# Mutating a helical minibinder against an Actinomycetota DUF1579 protein

A phenylalanine projects from a loop at the edge of this site, beside a set of strands that mix hydrophobic and charged side chains. It belongs to the target, a DUF1579 domain-containing protein from Actinomycetota, and the starting design, an 80-residue minibinder of three helices, was modelled against it.

Target sequence: MTTNPALQPLEFLVGDWEMDLFNAEFLPDPETRVRGSATFAWVEQGAALVMRQGDNATWIIGRDDSADDFHVLYSDDRGVSRVYRMTFDGHRWTLQRNTAEFSQRFEATIGTEGTTIEGRWEKSFDAGENWQHDFNINYTKTTP

Starting binder: MTEEELEARLRELYEEMKRLVREIFADPDSPDVPGKIEELERLSHEMVDLARQSGRSKNEDMFRLVDFVFFQVLPALAGR

Backbone model:
């Protein structure tokens, strides 16, 4: 049970996940996999969902009670702070951040059992007028 | 620092960071990897510092490599 019922659909994320990143410009070839881990957990008795990515990046997911979608605060040990809008409809998970000089968006499909996520990040340098591929990232749940 | 010196330094950092990323993921179990990760972090922070001091945009190809390193590479390697 979450204290914010709007976050309840995100319950399937709770737990540990293995991440596979590939098809990134700076990797040696398309078959190269950057493997990592992520853990999703509730904070404030379900008022927000936090993802820790390794031990140096954090995503805080919440929902303003007056909003249609979720907000995500991302930070890492470079000192970056980024805010994304997030949507989730049970099968499709998206994130987007638009700024004048560097925009990002993510689209992913959730497997029918809720234990796989197949996703793709895109980037834009013209405020979202044109989008180009950035990298793929798949998540596989390692805890039930 | 002159504009020419800045450009030369940024290009040098970019090439070295590209090399480190490729070497790390070509042999991720090498005993040399921890040292390469440390060097990659150092160069990445230097590039960020130079960008801040110079007012250069983070949307250039050089800074996209820095973004990739912080956004994906370092978090993935932290669990090793």
């Amino acid at each position: 049970m979450t204290t914010n019922p709007a976050l309840q659909p995100l319950e399937f994320l709770v737990g540990d996940w293995e991440m596979d990143l590939f098809n990134a410009e700076f990797l040696p070839d398309p078959e190269t996999r950057v493997r990592g881990s992520a853990t999703f957990a509730w904070v404030e008795q379900g008022a927000a969902l936090v993802m820790r990515q390794g031990d140096n990046a954090t995503w805080i997911i919440g929902r303003d009670d007056s909003a249609d979608d979720f907000h995500v605060l991302y930070s890492d040990d470079r000192g970056v702070s980024r805010v994304y809008r997030m949507t989730f409809d049970g099968h499709r998970w998206t994130l987007q951040r638009n700024t004048a000089e560097f925009s990002q968006r993510f689209e992913a499909t959730i497997g029918t059992e809720g234990t796989t996520i197949e996703g793709r990040w895109e980037k834009s340098f013209d405020a979202g007028e044109n989008w180009q591929h950035d990298f793929n990232i798949n998540y596989t749940k390692t805890t039930p | 620092m002159t504009e020419e010196e800045l450009e030369a330094r940024l290009r040098e950092l970019y090439e070295e960071m590209k090399r480190l990323v490729r070497e790390i993921f070509a042999d991720p179990d090498s005993p040399d990897v921890p040292g390469k990760i440390e060097e990659l972090e150092r160069l990445s922070h230097e590039m960020v510092d130079l960008a801040r001091q110079s007012g250069r945009s983070k949307n250039e190809d050089m800074f996209r490599l820095v973004d990739f390193v912080f956004f994906q590479v370092l978090p993935a390697l932290a669990g090793r």

All structures and binding changes described here were predicted by computation, not observed in an experiment.

At the start, binder helix 1 and helix 3 gathered around that phenylalanine, target F26. Helix 3 also lay across the target's strands, while the loop preceding it approached target E101. Each mutant was made from, and compared with, the parent, meaning the best design up to that point. Mutations always refer to the binder.

## 1. N59Y

Compared with the parent, N59Y was predicted to preserve affinity, and it was not kept. Loop residue N59 had rested against target E101, whereas the tyrosine found no lasting partner. New contacts elsewhere, including a salt bridge from binder E60 to target R97, may have offset the loss.

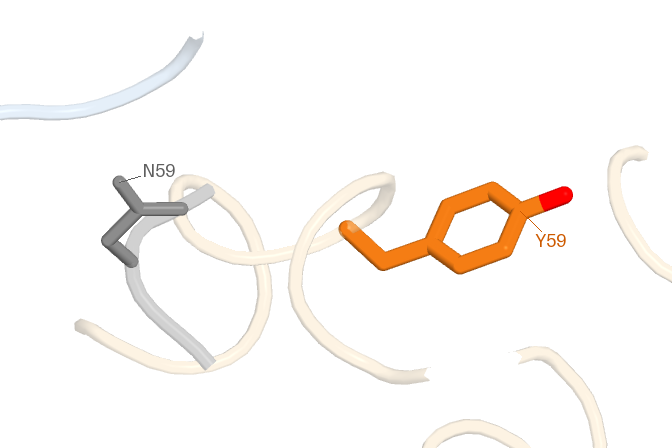
N59Y, with the old binder overlaid on the new pose, the old side chain gray and the new one orange; no target residue, otherwise blue, is near enough to draw. These views use one predicted model apiece and draw its polar contacts as dashes; the discussion ignores those that don't recur across predictions.

## 2. Y14L/K18G/L65F

The Y14L/K18G/L65F mutant showed reduced predicted binding and was dropped. Y14 and K18 in helix 1 and L65 in helix 3 had all packed against target F26, and the mutant could not be placed reliably. Reshaping that cradle may have been responsible, and glycine can also weaken a helix.

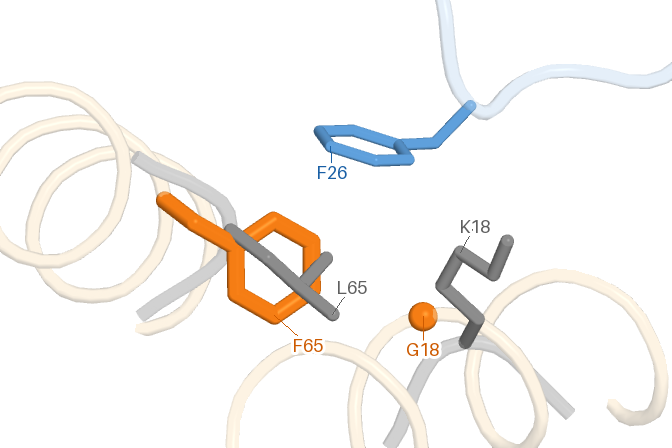
L65F and K18G with target F26.

## 3. N59G/L65A/F70V

With N59G/L65A/F70V, the binder was expected to track the parent closely, so the parent stayed. Positions 59 and 65 lost their contacts with target E101 and F26, and V70 in helix 3 only grazed target R78, where phenylalanine had packed. The pose shifted, and binder F68 left target L21. The three original side chains appeared dispensable here.

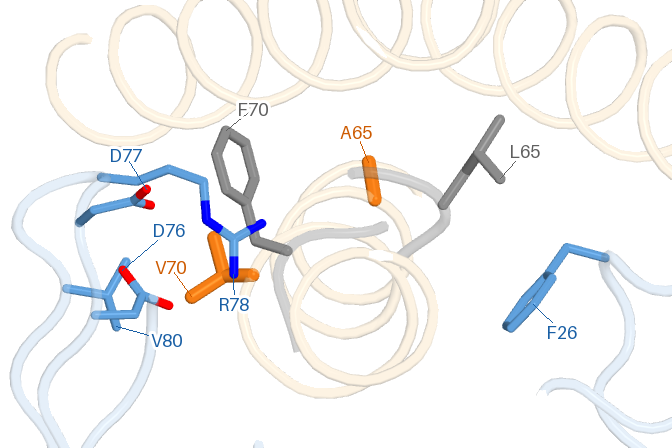
F70V and L65A with target F26, D76, D77, R78 and V80.

## 4. Y14I/D61L/D67F

Y14I/D61L/D67F was predicted to lower affinity and was rejected. No trustworthy pose emerged. Y14 had touched target F26, loop residue D61 had no regular partner, and D67 in helix 3 had formed salt bridges with target R78 and R82. Phenylalanine cannot balance those charges, a plausible cost, though the mutations were not separated.

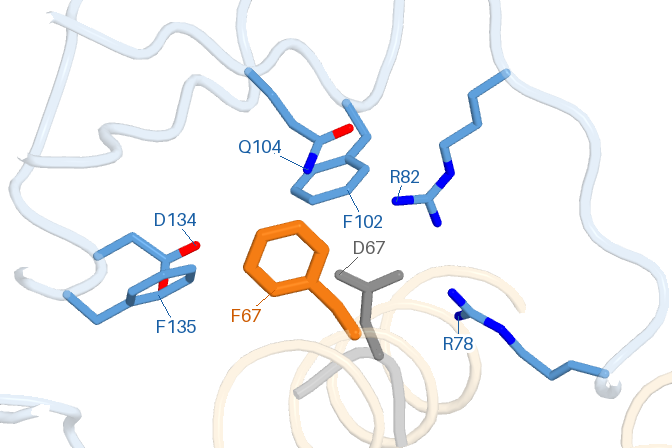
D67F, overlaid on the parent's pose, with target R78, R82, F102, Q104, D134 and F135.

## 5. R22L/N59H/L65H

The R22L/N59H/L65H mutant showed essentially unchanged computed binding and was not retained. It adopted a different pose, in which H65 left target F26 for F102, K123 and F125 and hydrogen-bonded to target D134. H59 lost target E101, and position 22 in helix 1 remained marginal. The new contacts apparently just replaced the old.

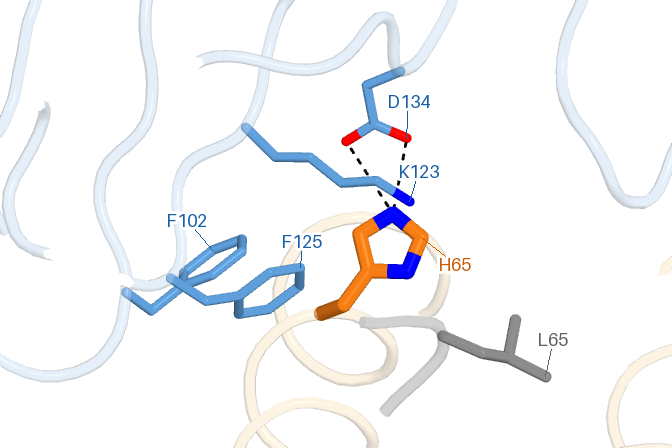
L65H, with the old binder overlaid on the new pose, beside target F102, K123, F125 and D134.

## 6. S57R/D67Q/Q72V

Carrying S57R/D67Q/Q72V, the binder was expected to underperform the parent, which remained in place. Loop residue S57 had hydrogen-bonded to target E101, and Q72 in helix 3 had packed against target L21 and F135. D67Q again removed the charge facing the target's arginines. With the mutant's placement uncertain, any of these could have mattered.

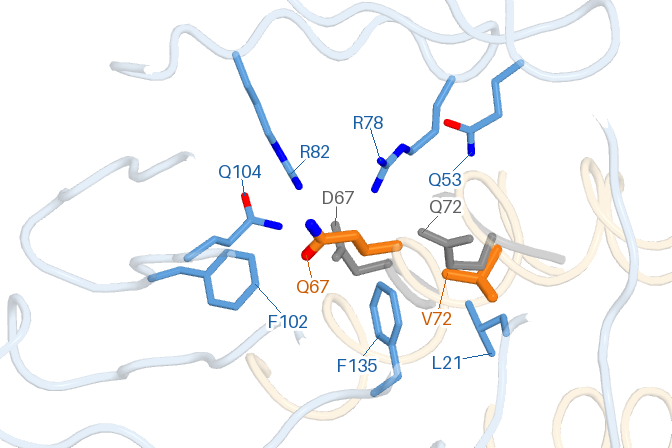
D67Q and Q72V, overlaid on the parent's pose, with target L21, Q53, R78, R82, F102, Q104 and F135.

## 7. F25V/F68W/F71E

F25V/F68W/F71E was predicted to leave affinity about level and was set aside. In a shifted pose, V25 in helix 1 kept target L27 and T32 but exchanged V34 for P28. In helix 3, W68 left target L21, kept F26 and hydrogen-bonded to D134.

F71 had sat among target W59, Y74, W121 and F135. Its replacement, glutamate, formed a salt bridge with target R82 and hydrogen bonds with Y84 and Q104, suggesting that this region could accept polar groups too. Binder D67 meanwhile lost its bridge to target R78.

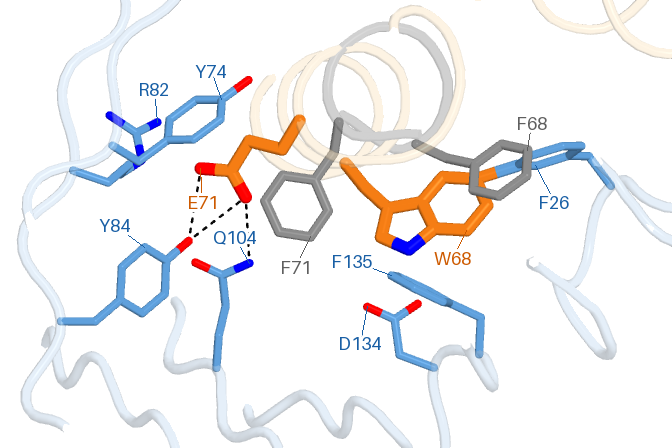
F71E and F68W with target F26, Y74, R82, Y84, Q104, D134 and F135.

## 8. D67L/Q72F/A78K

The D67L/Q72F/A78K mutant showed similar predicted binding and did not replace the parent. L67 traded its salt bridges for packing against target Y74, R78 and V80. F72 reached a hydrophobic strand patch of target M19, L21 and I137, while K78, in the binder's tail, made no steady contact. A gain at 72 may have masked a loss at 67.

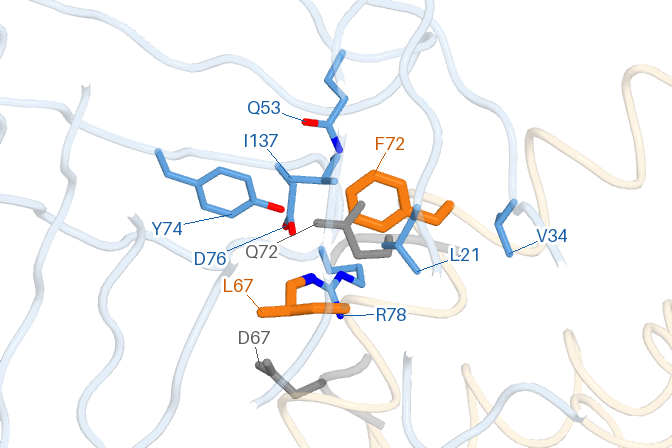
Q72F and D67L with target L21, V34, Q53, Y74, D76, R78 and I137.

## 9. F71N

With F71N alone, the binder was expected to stay level with the parent, and the mutation was not kept. Asparagine gave up the aromatic packing and the backbone hydrogen bond to target Q53, bonding instead to target Y74. Binder E60 and R64 picked up contacts elsewhere. The ring at 71 was evidently replaceable in this parent.

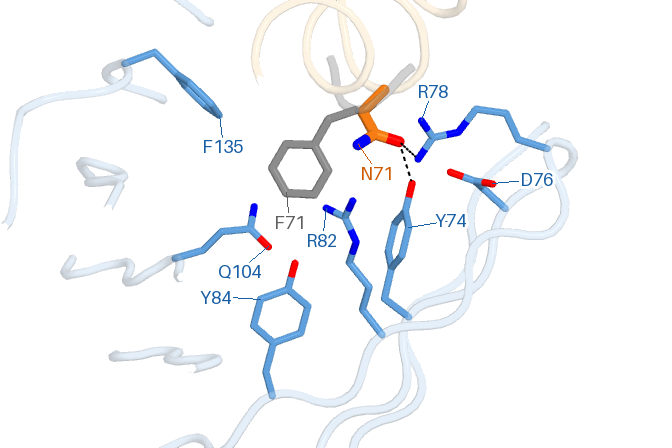
F71N with target Y74, D76, R78, R82, Y84, Q104 and F135.

## 10. D61Q/D67E/F70E

D61Q/D67E/F70E was predicted to maintain affinity and was not carried forward. E67 preserved the salt bridges to target R78 and R82, as a longer acid reasonably could. Q61 reached target F125. E70 no longer packed against target R78, but binder F71 took up that contact.

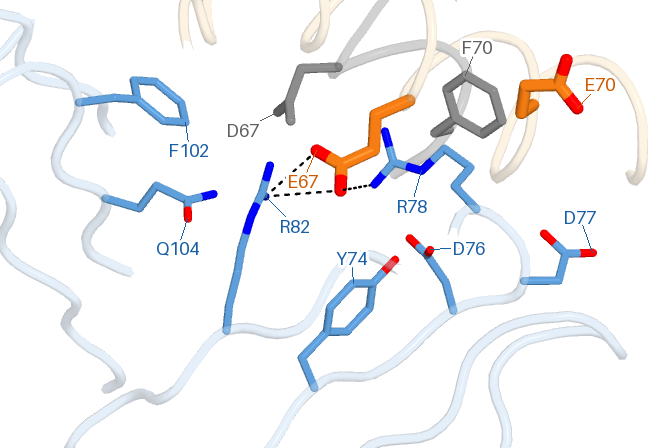
D67E and F70E with target Y74, D76, D77, R78, R82, F102 and Q104.

## 11. Q72I

The Q72I mutant showed no clear change in modelled binding, leaving the parent in place. Isoleucine touched target L21 and F135, just as glutamine had. Greater hydrophobicity without greater reach seemed to add little.

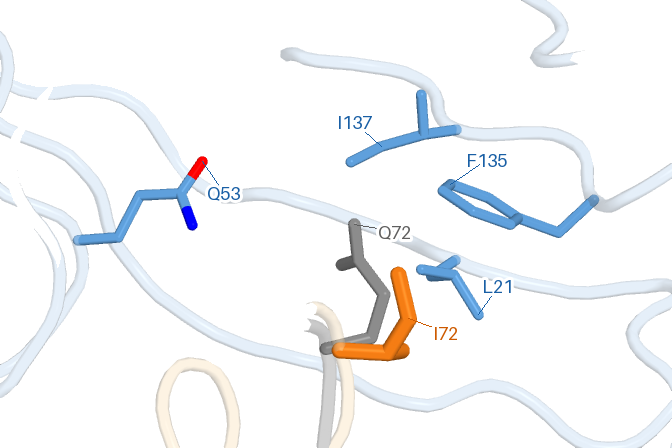
Q72I with target L21, Q53, F135 and I137.

## 12. F25E/N59D/L65V

With F25E/N59D/L65V, the binder was expected to fall behind the parent, and the mutant was discarded. Its pose was unresolved. F25 had covered target L27, T32 and V34, a largely nonpolar surface that had accepted valine but would probably suit a charge poorly. D59 might also have repelled target E101. Position 65, beside target F26, had already tolerated other replacements.

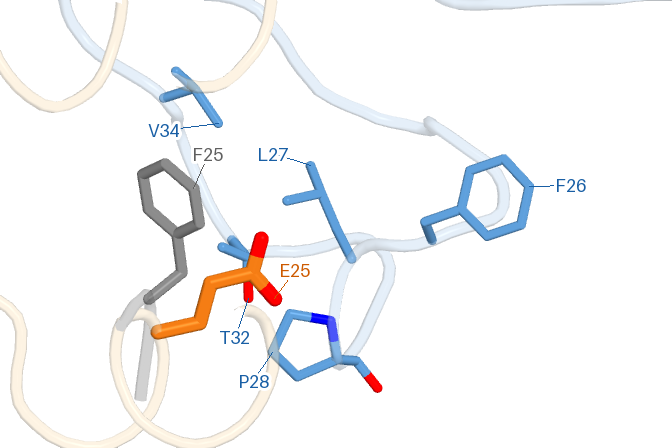
F25E, overlaid on the parent's pose, with target F26, L27, P28, T32 and V34.

## 13. E60N/R64K/Q72F

E60N/R64K/Q72F was predicted to enhance affinity greatly and became the parent. F72 again reached target M19, L21 and I137, this time with binder D67 intact. In helix 3, R64 had lain against target F125 and near the like-charged K123; K64 instead packed on target F102 and formed a salt bridge with D134.

Loop residue N60 merely brushed target F102, where glutamate had lacked a partner. Binder N59 gained a hydrogen bond to target R97, and binder R22 and A26 met target P28. Better hydrophobic filling and charge pairing probably both helped, but no mutation was isolated.

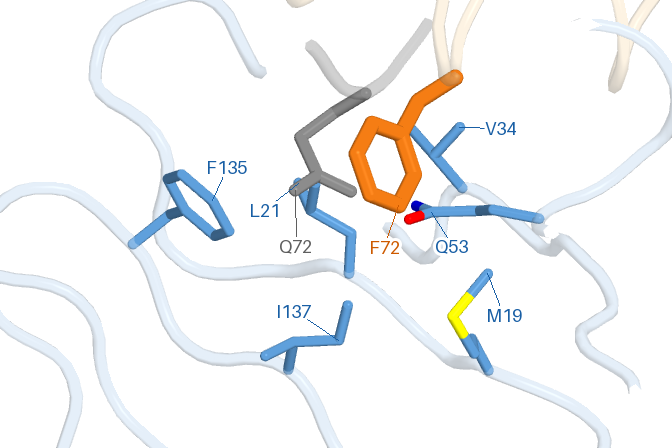
Q72F with target M19, L21, V34, Q53, F135 and I137.

## 14. F68D

The F68D mutant showed improved predicted binding and became the parent. Aspartate kept contact with target F26, lost L21 and sat near the like-charged target D134, so its own contacts did not explain the gain. The smaller side chain may have let its neighbours settle: binder D67 gained a salt bridge with target R82, F72 reached target Q53, and R22 moved from target P28 to F26. Binder K18 and K64 each lost some packing.

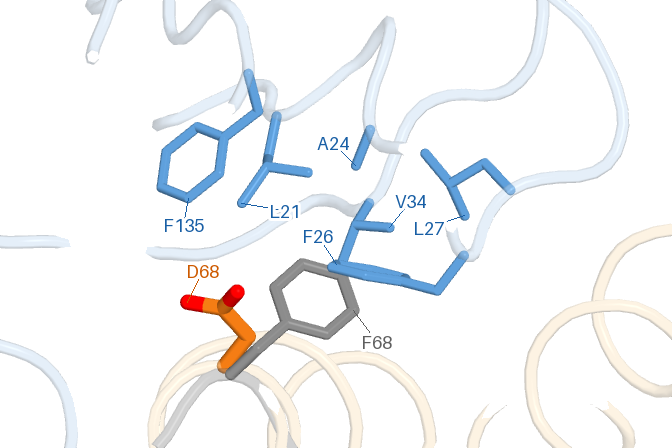
F68D with target L21, A24, F26, L27, V34 and F135.

## 15. D67L

With D67L alone, the binder was expected to fall far below the parent, and D67 was retained. Leucine abandoned the salt bridges to target R78 and R82 and scarcely reached V80 and R82. Helix 1 also lost hydrogen bonds from R22 to the target's F26 loop. Charge pairing at 67 therefore appeared central to this parent, despite the nearby target D76. The same mutation had been tolerated in mutant 8, but with a different parent and accompanying changes.

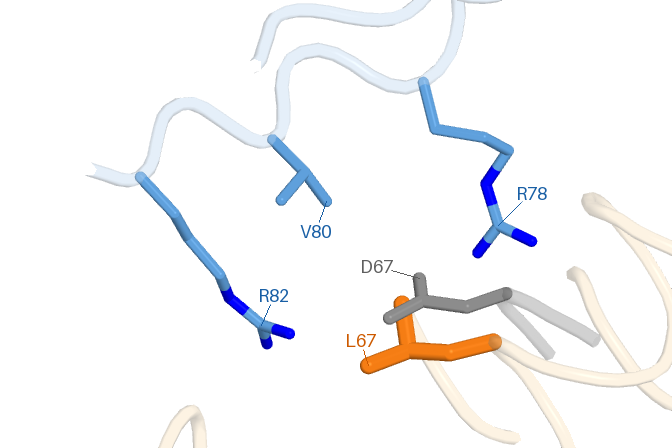
D67L with target R78, V80 and R82.

## 16. A26V/D61G/F71Y

A26V/D61G/F71Y was predicted to raise affinity and became the parent. F71 had by now moved against target N56, A57, D76 and R78. Tyrosine kept that packing and added hydrogen bonds to target D77 and R78, plus a backbone bond to Q53, so a hydroxyl seemed to suit this polar edge.

V26 in helix 1 packed on target P28 as alanine had, while G61 gave up a salt bridge to target K123. Binder Y14 and K18 gained contacts with target E25, and binder N59 lost hydrogen bonds to target R97 and T99. The tyrosine was a plausible contributor but was not tested alone.

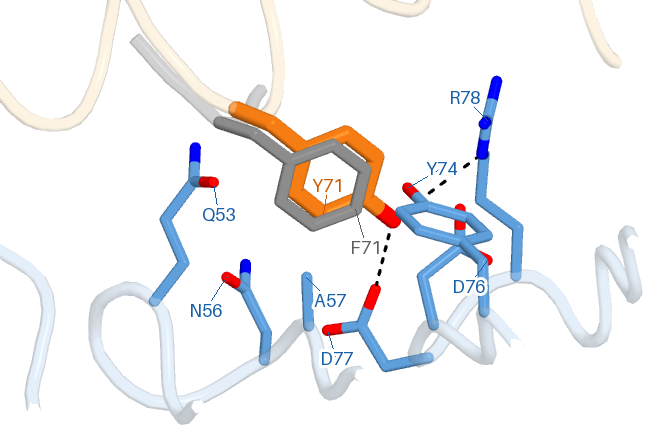
F71Y with target Q53, N56, A57, Y74, D76, D77 and R78.

## 17. H45Y/Y71F/P75W

The H45Y/Y71F/P75W mutant showed sharply reduced predicted binding and was rejected. Position 45 in helix 2 stayed clear of the target, and F71 lost the tyrosine's hydrogen bonds. In helix 3, P75 had no steady partner, whereas W75 pressed against target G36, S37, Q53, G54 and N56. The pose shifted, detaching binder V26 from target P28 and binder K58 from target R78 and V80. The bulky tryptophan may have displaced the binder, compounding the missing hydroxyl.

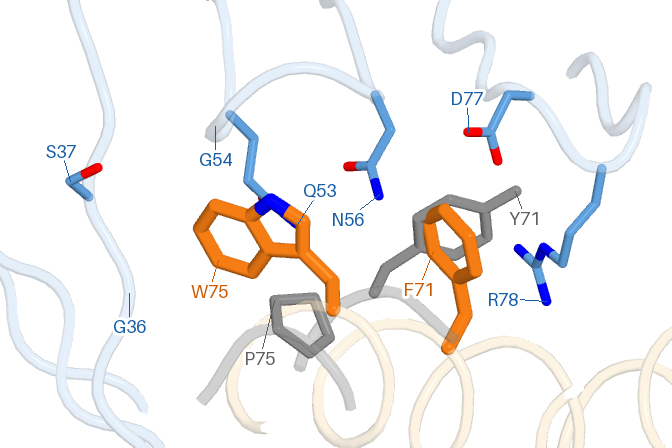
Y71F and P75W with target G36, S37, Q53, G54, N56, D77 and R78.

## What the predictions favored

The best design was mutant 16, carrying A26V/E60N/D61G/R64K/F68D/F71Y/Q72F. It was predicted to bind far better than the starting design, with a confidently modelled interface.

Final binder: MTEEELEARLRELYEEMKRLVREIFVDPDSPDVPGKIEELERLSHEMVDLARQSGRSKNNGMFKLVDDVFYFVLPALAGR

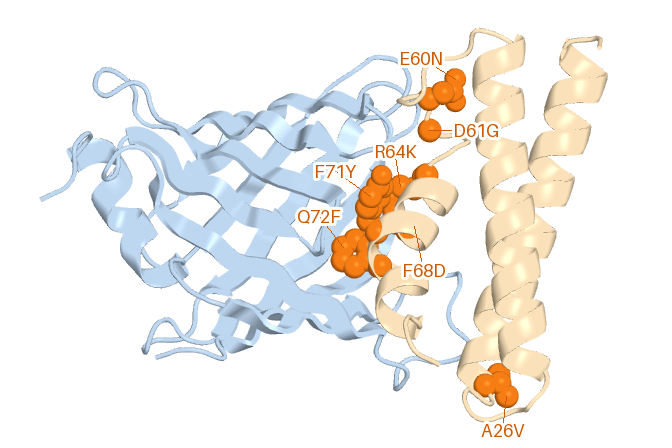
The final complex, with the target pale blue, the binder pale orange and side chains that differ from the start as orange spheres.

The predictions favored an acid at binder position 67, facing target R78 and R82. Aspartate had the clearest support, and glutamate made the same bridges in an earlier parent. They also favored phenylalanine at 72 for the target's M19/L21/I137 patch, lysine at 64 beside target D134, and tyrosine at 71 against target D77 and R78, although each arrived with other mutations. At 68, aspartate did better than phenylalanine, possibly because of its size.

Around the target's F26 loop, the favored design kept packing from binder K18, V21, R22, L65 and V73, a hydrogen bond from Y14, and hydrophobic side chains at 25 and 26. Binder positions 59 and 70 tolerated several replacements in the starting design. The clearest thing to avoid was losing the acid at 67 in the developed interface. Less certainly, the predictions discouraged a charge at 25, several simultaneous changes around target F26, and tryptophan at 75 combined with loss of the hydroxyl at 71.